# Nanobody substitutions against a TBC1 domain-containing protein

The target, from a TBC1 domain-containing protein of Sauria: MSDDDRKEVVNIQTWINKPDIKHHFPCSEVKESGHMFPSHLLVTTTHMYCLREIVSRKGFAYIQSRQALNAVVKITSKKKHPELITFKYGNSTASGIEILAIERYLIPNAGDATKAIKLQIMKVLDALES

The starting binder, a nanobody: EVQLVESGGGLVQPGGSLTLSCAASGFTSSRYNMAWYRQAPGKKRELVAGITRYGGMKYADSVKGRFTISRDNAKNSVYLQMNSLRAEDTAVYYCAAIRQGGLDSDFAGYWGQGTLVTVSS

This is the structural model for those sequences.
Amino acid sequence: MSDDDRKEVVNIQTWINKPDIKHHFPCSEVKESGHMFPSHLLVTTTHMYCLREIVSRKGFAYIQSRQALNAVVKITSKKKHPELITFKYGNSTASGIEILAIERYLIPNAGDATKAIKLQIMKVLDALES
Amino acid sequence: EVQLVESGGGLVQPGGSLTLSCAASGFTSSRYNMAWYRQAPGKKRELVAGITRYGGMKYADSVKGRFTISRDNAKNSVYLQMNSLRAEDTAVYYCAAIRQGGLDSDFAGYWGQGTLVTVSS
Repeated sequence: MSDDDRKEVVNIQTWINKPDIKHHFPCSEVKESGHMFPSHLLVTTTHMYCLREIVSRKGFAYIQSRQALNAVVKITSKKKHPELITFKYGNSTASGIEILAIERYLIPNAGDATKAIKLQIMKVLDALES
Repeated sequence: EVQLVESGGGLVQPGGSLTLSCAASGFTSSRYNMAWYRQAPGKKRELVAGITRYGGMKYADSVKGRFTISRDNAKNSVYLQMNSLRAEDTAVYYCAAIRQGGLDSDFAGYWGQGTLVTVSS
């Protein structure tokens, strides 16, 4: 294993201001361990990015994840924790639905955020079908 | 002009069987994952069974072993064979064409109008 496995570091404001960013949701990335990392969900026309803030370097983040919007197979939350949103990514197969990744985010105003993300997913799907 | 039309619902006694059909027109259903959802009064709509564009199948735990989903791409149709029916299977059954790689109804491109299944003695 080498340091080349490190995530790319980016300037958060530069990324938020990119012309293809459709939505920005400040959030916390929640790992299975229970650790929470201040983060930013950025939604483009085709992808969703998690930028994880670097504690020691204000204004900068790792690109923690990059997921195609058309790979989202499920978006859920529990009634007890409505702002904790689970995204499942995957594909259809001959044996059913294969889940390739699961990501969880604590998003203030999660209802508005998930509505916006679902609409952007539908726009991607509309573009692919036209 | 795009339609999904369910048929085959009706009144049946516990332990009985029904076959539901979903006929697609105006689009090619084989390009989609297809799903059966149901909604009982006062309950949320739930996935019953789905079949992927590649033939993979998924069932709700409550229907495994009793229901079988199938598709006939030449007839542009999907079927739900329901055996050993129980009172809790009473619901309106909906067919959906899902535009994503999953079976989540949030990403349905097309829905049928539904067919009522009533299981009572």

At the site, the binder's CDR1 and CDR2 meet a strand-and-loop stretch of the target from Ser92 to Ile97. CDR3 reaches both this stretch and a target helix, where nonpolar Ile121, Met122 and Leu125 lie between Lys118 and the acidic Asp126 and Glu129. Numbering is sequential along each chain and follows no antibody scheme.

All structures and binding effects here are predicted by computation; none was measured. Each step alters the parent, meaning the best design so far, and only gains are carried forward.

## Step 1: Positions 103 and 107

What happens with phenylalanine in place of Leu103 and valine in place of Phe107, both in the binder's CDR3?

Result: A large predicted loss. In the parent, Leu103 rests on target Ile97, and Phe107 covers target Ile121 and Met122. The variant cannot be placed reliably. Both positions stay hydrophobic, so size or shape may matter, though neither substitution can be singled out.

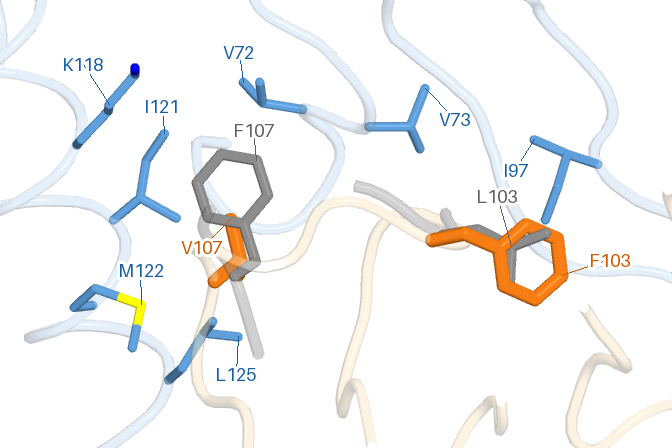
Phenylalanine in place of Leu103 and valine in place of Phe107, overlaid on the parent's pose, with old side chains gray, new ones orange and target residues, including Ile97, Ile121 and Met122, blue. Here and below, any dashes link polar atoms that lie close in one sampled model; a bond that most other predictions lack is treated as absent in the text.

## Step 2: Position 57

How does the binder fare with asparagine in place of Met57 in CDR2?

Result: The predicted loss is large. Met57 only grazes target Ser95 and Gly96, yet with asparagine no dependable binding arrangement emerges. Such light contacts do not explain the outcome.

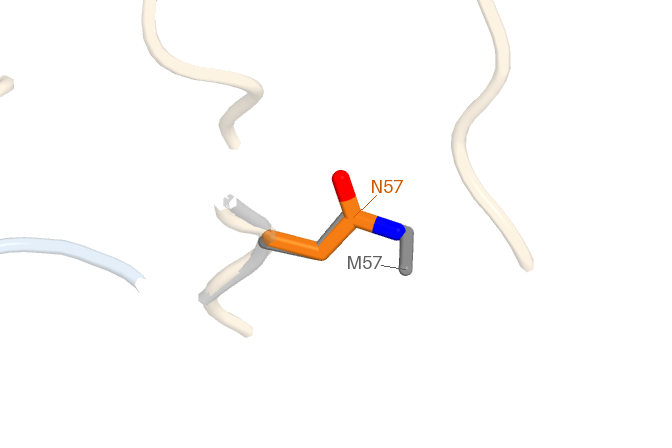
Asparagine in place of Met57 on the parent's pose, with no target residue near enough to draw.

## Step 3: Positions 101 and 104

What follows from glutamate in place of Gly101 and tryptophan in place of Asp104 in CDR3?

Result: Together they bring a large predicted loss. The backbone of Gly101 hydrogen-bonds to target Ser92, while Asp104 brushes target Val73, Lys74 and Ile75. The variant's placement is uncertain; added bulk at either position may push the loop away.

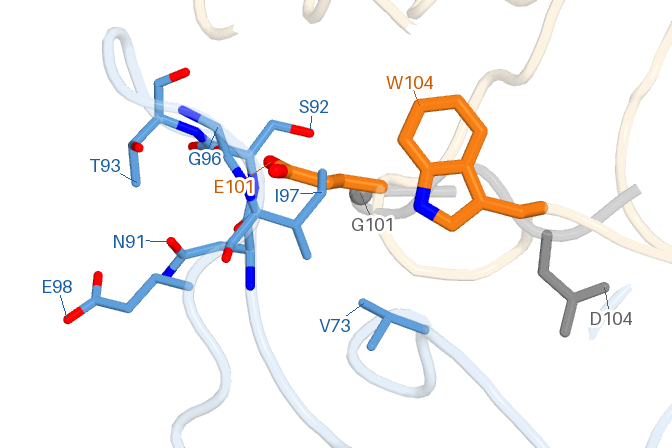
Glutamate in place of Gly101 and tryptophan in place of Asp104 on the parent's pose, near target Val73, Ser92 and Ile97.

## Step 4: Position 56

What does serine in place of Gly56 do in CDR2?

Result: It causes a large predicted loss. Gly56 shares a main-chain hydrogen bond with target Ala94, and the variant finds no convincing fit. That bond may require a backbone shape that glycine adopts more easily.

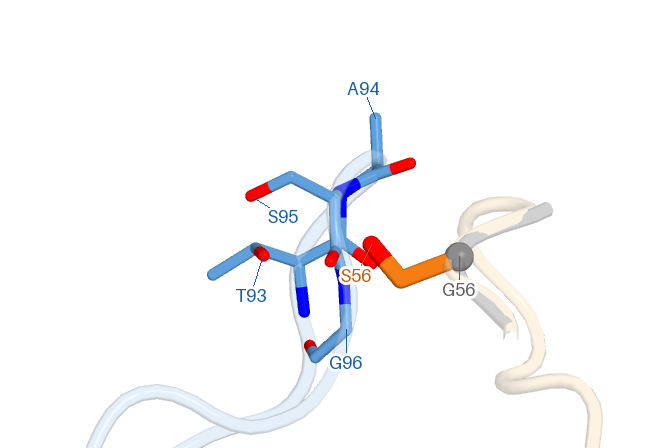
Serine in place of Gly56 on the parent's pose, beside target Thr93 to Gly96.

## Step 5: Position 104

How does glutamate in place of Asp104 in CDR3 compare with the parent?

Result: It shows a large predicted loss. Aspartate lies lightly against target Val73 to Ile75, and glutamate keeps its charge while adding a methylene group. The modelled complex becomes unreliable, for no reason evident in the contacts.

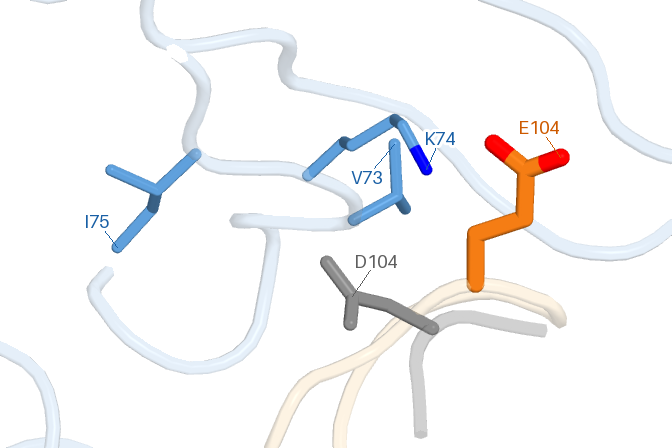
Glutamate in place of Asp104 on the parent's pose, near target Val73, Lys74 and Ile75.

## Step 6: Position 100

What is the effect of phenylalanine in place of Gln100 in CDR3?

Result: A predicted loss. Gln100 hydrogen-bonds to the backbone of target Leu69 and leans on target Asn70 and Leu125. The variant's contacts are uncertain, but a phenyl ring cannot supply that bond, which may explain the cost.

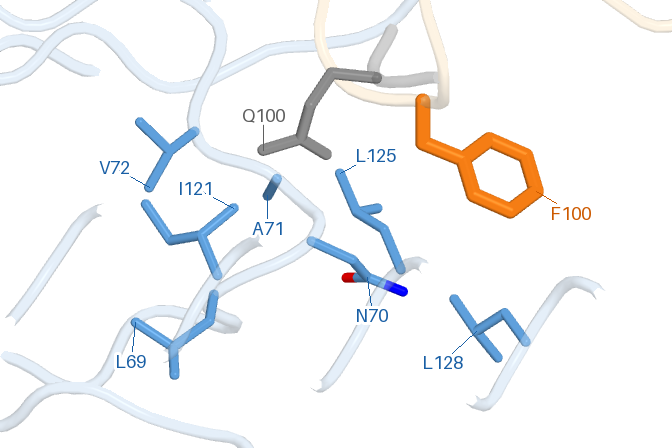
Phenylalanine in place of Gln100, with target Leu69, Asn70 and Leu125.

## Step 7: Positions 99 and 104

What if CDR3 carries lysine in place of Arg99 and valine in place of Asp104?

Result: The pair gives a large predicted loss. Arg99 lies along target Met122 and Leu125 and forms salt bridges with target Asp126 and Glu129. Lysine keeps the charge with less reach, while valine removes a charge near target Lys74. No trustworthy complex results, and either substitution could be responsible.

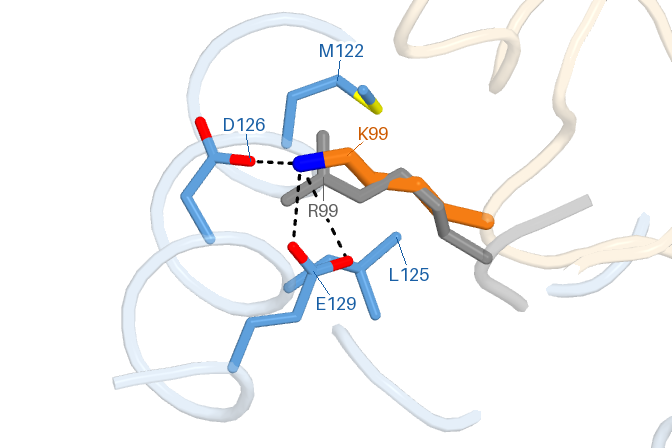
Lysine in place of Arg99, with target Met122, Leu125, Asp126 and Glu129.

## Step 8: Position 54

How does isoleucine in place of Tyr54 in CDR2 turn out?

Result: A large loss is predicted. Tyr54 lies against target Ser92, Thr93 and Ala94, whereas the variant has no well-defined position. A flat ring probably covers this stretch better than a branched chain.

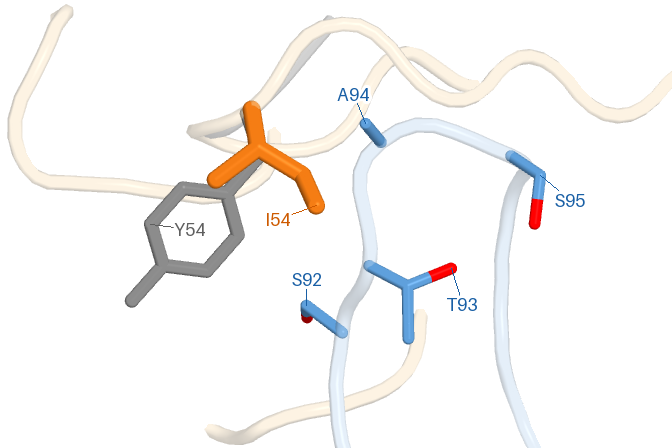
Isoleucine in place of Tyr54 on the parent's pose, beside target Ser92 to Ser95.

## Step 9: Position 52

What comes of leucine in place of Thr52 in CDR2?

Result: The outcome is a large predicted loss. Thr52 touches target Ser92 and Gly96 and hydrogen-bonds to the backbone of target Thr93. Leucine is bulkier and lacks a hydroxyl, which may be why the variant cannot be seated with confidence.

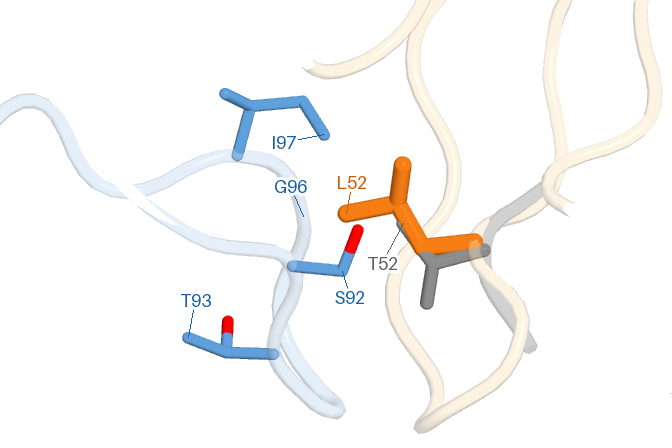
Leucine in place of Thr52 on the parent's pose, near target Ser92, Thr93 and Gly96.

## Step 10: Position 109

What happens with lysine in place of Gly109 in CDR3?

Result: A large predicted gain. Glycine has no lasting contact with the target, but lysine forms salt bridges with target Asp126 and Glu129. Binder Tyr32 also comes to touch and hydrogen-bond to that glutamate. A long, positive side chain appears to complement the acidic end of the helix. This variant becomes the parent.

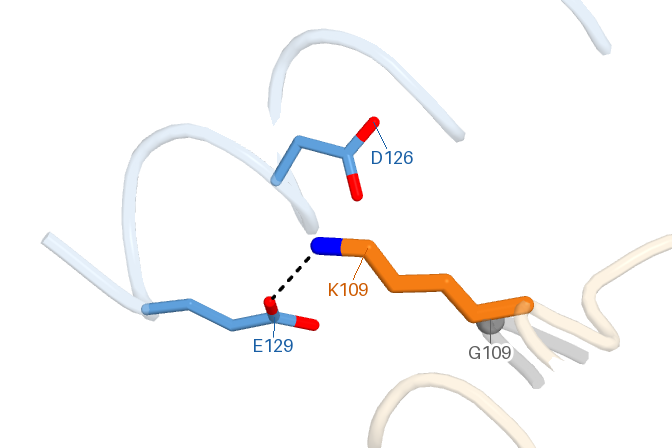
Lysine in place of Gly109, with target Asp126 and Glu129.

## Step 11: Position 33

How does the binder respond to histidine in place of Asn33 in CDR1?

Result: It suffers a large predicted loss. Histidine preserves the hydrogen bond to target Ser92, but binder Tyr54 loses contact with target Ala94, and binder Leu103 with target Ile97. The larger ring may disturb the surrounding packing.

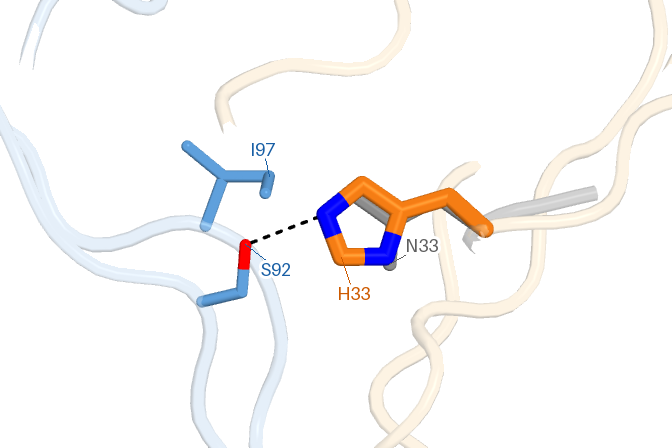
Histidine in place of Asn33, with target Ser92 and Ile97.

## Step 12: Positions 54 and 102

What do histidine in place of Tyr54 in CDR2 and tryptophan in place of Gly102 in CDR3 do together?

Result: They produce a predicted loss. His54 still touches target Thr93 and Ala94 and hydrogen-bonds to the backbone of target Ser92. Where Gly102 skims target Val73, Ser92 and Ile97, tryptophan rests on target Lys74, and binder Asp104 gains a salt bridge to target Lys118.

However, binder Asn33 loses its bond to target Ser92, and binder Thr52 loses both its packing there and its bond to target Thr93. These losses seem to outweigh the additions, though the substitutions cannot be judged separately.

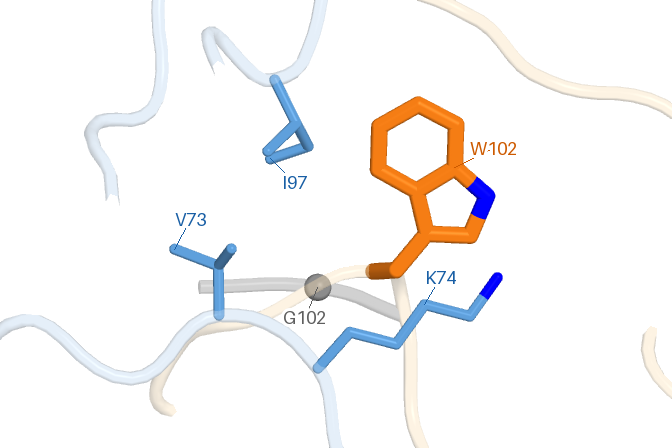
Tryptophan in place of Gly102, with the parent overlaid on the new pose, near target Val73, Lys74 and Ile97.

## Step 13: Position 107

What follows from methionine in place of Phe107 in CDR3?

Result: A loss is predicted. In the current parent, Phe107 contacts target Lys118 and Ile121. Methionine keeps these and adds target Met122, but binder Gly101 loses its backbone hydrogen bond to target Ser92. A rigid ring may support the loop better than a flexible chain.

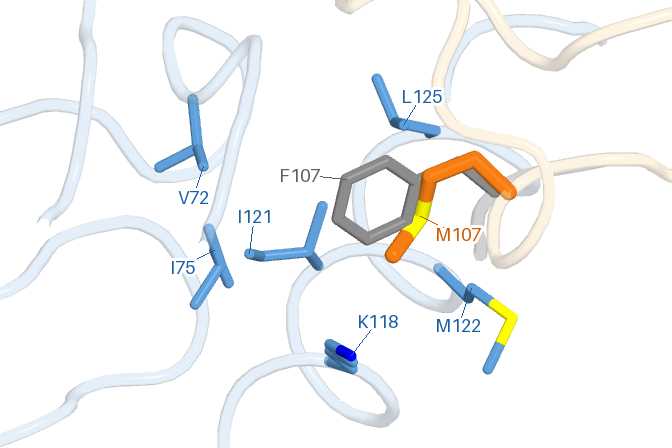
Methionine in place of Phe107, with target Lys118, Ile121 and Met122.

## Step 14: Position 101

How does phenylalanine in place of Gly101 in CDR3 fare?

Result: The predicted loss is large. The parent's glycine bonds through its backbone to target Ser92, while the variant's placement is unresolved. Little room for a side chain here would account for this and would also fit step 3.

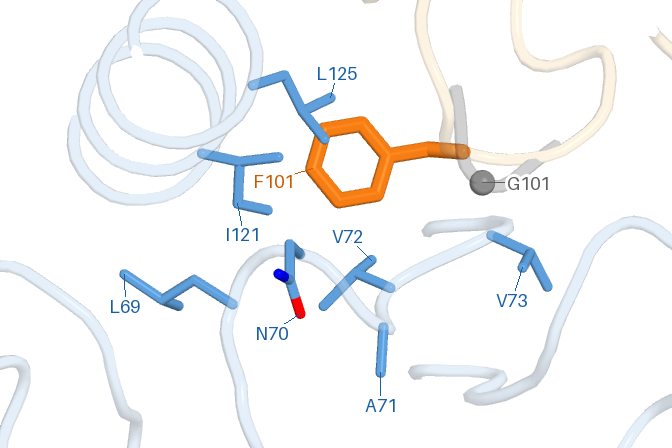
Phenylalanine in place of Gly101 on the parent's pose, near target Leu69 to Val73, Ile121 and Leu125.

## Step 15: Positions 58 and 104

What if the binder has glutamate in place of Lys58 in CDR2 and glutamate in place of Asp104 in CDR3?

Result: The combination yields a predicted gain. Lys58 has no persistent target contact, whereas Glu58 lies against target Gly96 and Ile97 and hydrogen-bonds to the latter's backbone. Glu104 settles on target Lys74, which aspartate only brushes, and binder Phe107 picks up target Met122.

Glu104 alone gives a large predicted loss in step 5, so Glu58 may supply the benefit, but the parent has since acquired Lys109 and the credit remains uncertain. Both substitutions are carried forward.

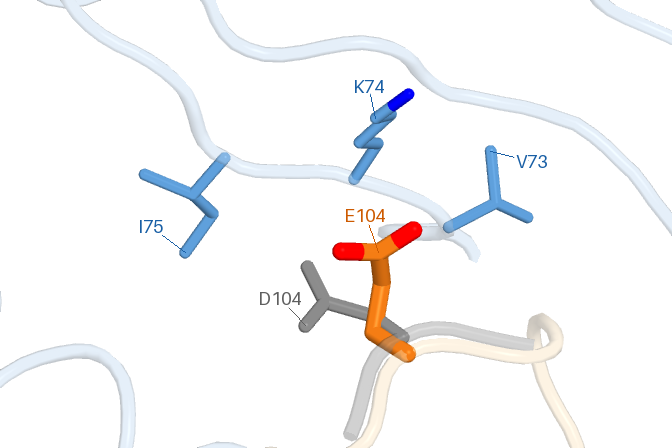
Glutamate in place of Asp104, with target Val73, Lys74 and Ile75.

## Step 16: Position 106

What is the effect of tryptophan in place of Asp106 in CDR3?

Result: A gain is predicted. Asp106 touches target Lys118 and forms a salt bridge with it; tryptophan gives up the bridge and spreads across target Ile75, Lys118 and Ile121. Binder Phe107 shifts from target Lys118, Ile121 and Met122 to Val73 and Leu125, and binder Glu104 gains a hydrogen bond to the backbone of target Ile75. Covering nonpolar surface between strand and helix seems worth more than the charge pair. Trp106 joins the parent.

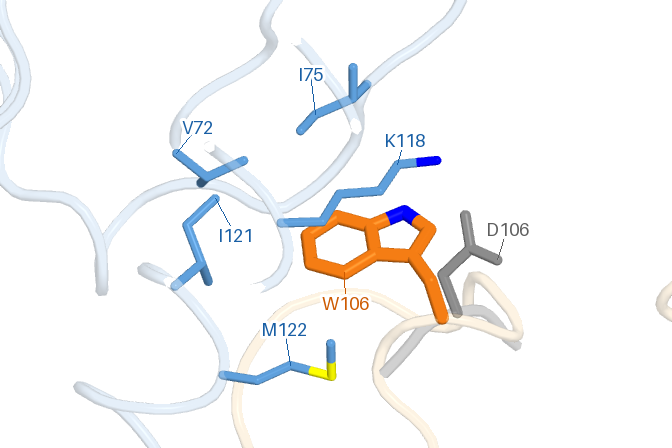
Tryptophan in place of Asp106, with target Ile75, Lys118 and Ile121.

## Step 17: Position 99

What comes of phenylalanine in place of Arg99 in CDR3?

Result: It brings a predicted gain. In the parent, Arg99 runs along target Met122, Leu125 and Asp126, forming a salt bridge with the aspartate. Phenylalanine instead meets target Leu128 and Glu129. Binder Gln100 gains a hydrogen bond to the backbone of target Asn70 and contact with target Leu125, and binder Trp106 reaches target Met122, although binder Gly101 loses its bond to target Ser92.

With binder Lys109 already pairing with the acidic residues, a positive charge at position 99 may be dispensable. Phe99 is kept.

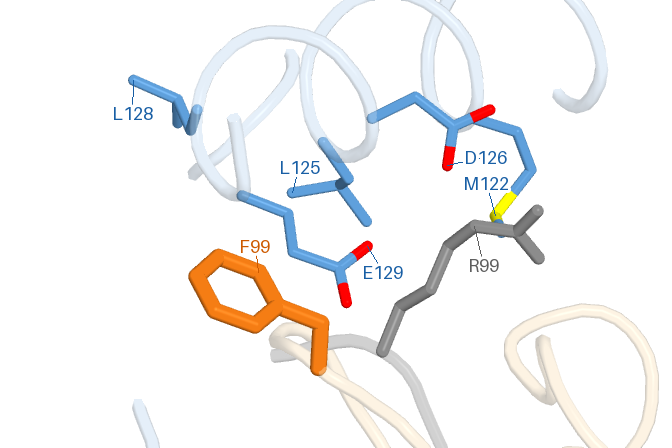
Phenylalanine in place of Arg99, with target Leu125, Asp126, Leu128 and Glu129.

## What this target wants from a binder

The best design overall carries Glu58, Phe99, Glu104, Trp106 and Lys109. It shows a large predicted gain over the start, and its interface is modelled with confidence.

Its sequence: EVQLVESGGGLVQPGGSLTLSCAASGFTSSRYNMAWYRQAPGKKRELVAGITRYGGMEYADSVKGRFTISRDNAKNSVYLQMNSLRAEDTAVYYCAAIFQGGLESWFAKYWGQGTLVTVSS

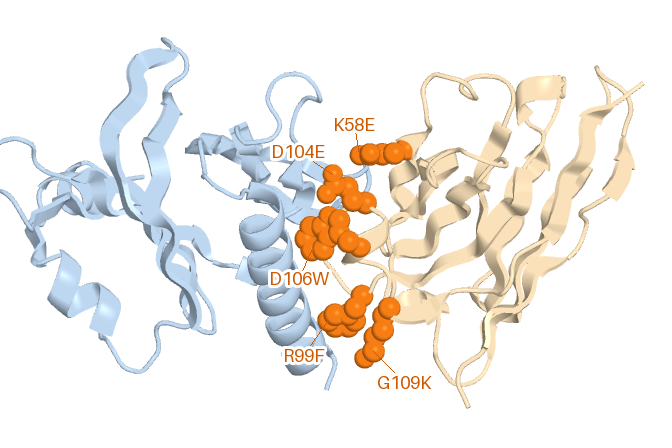
The whole final complex, with the target pale blue, the binder pale orange and side chains that differ from the start as orange spheres.

Along the target helix, the predictions favor lysine at binder position 109, facing target Asp126 and Glu129 with support from binder Tyr32. They also favor aromatic side chains in CDR3: Trp106 and Phe107 over the nonpolar surface between helix and strand and, with Lys109 present, Phe99 against target Leu128.

Against target Ser92 to Ile97, they favor the binder's compact, polar Asn33 and Thr52, the ring of Tyr54 and glycine at 56, with Leu103 supplying hydrophobic contact. Glutamates at binder positions 58 and 104, both bonding to the target backbone, are favored as a pair.

The predictions argue against added bulk at binder positions 33, 52, 56 and 101, nonaromatic residues at 54 and 107, and phenylalanine in place of the hydrogen-bonding Gln100. They also disfavor asparagine in place of Met57, although that methionine makes little direct contact.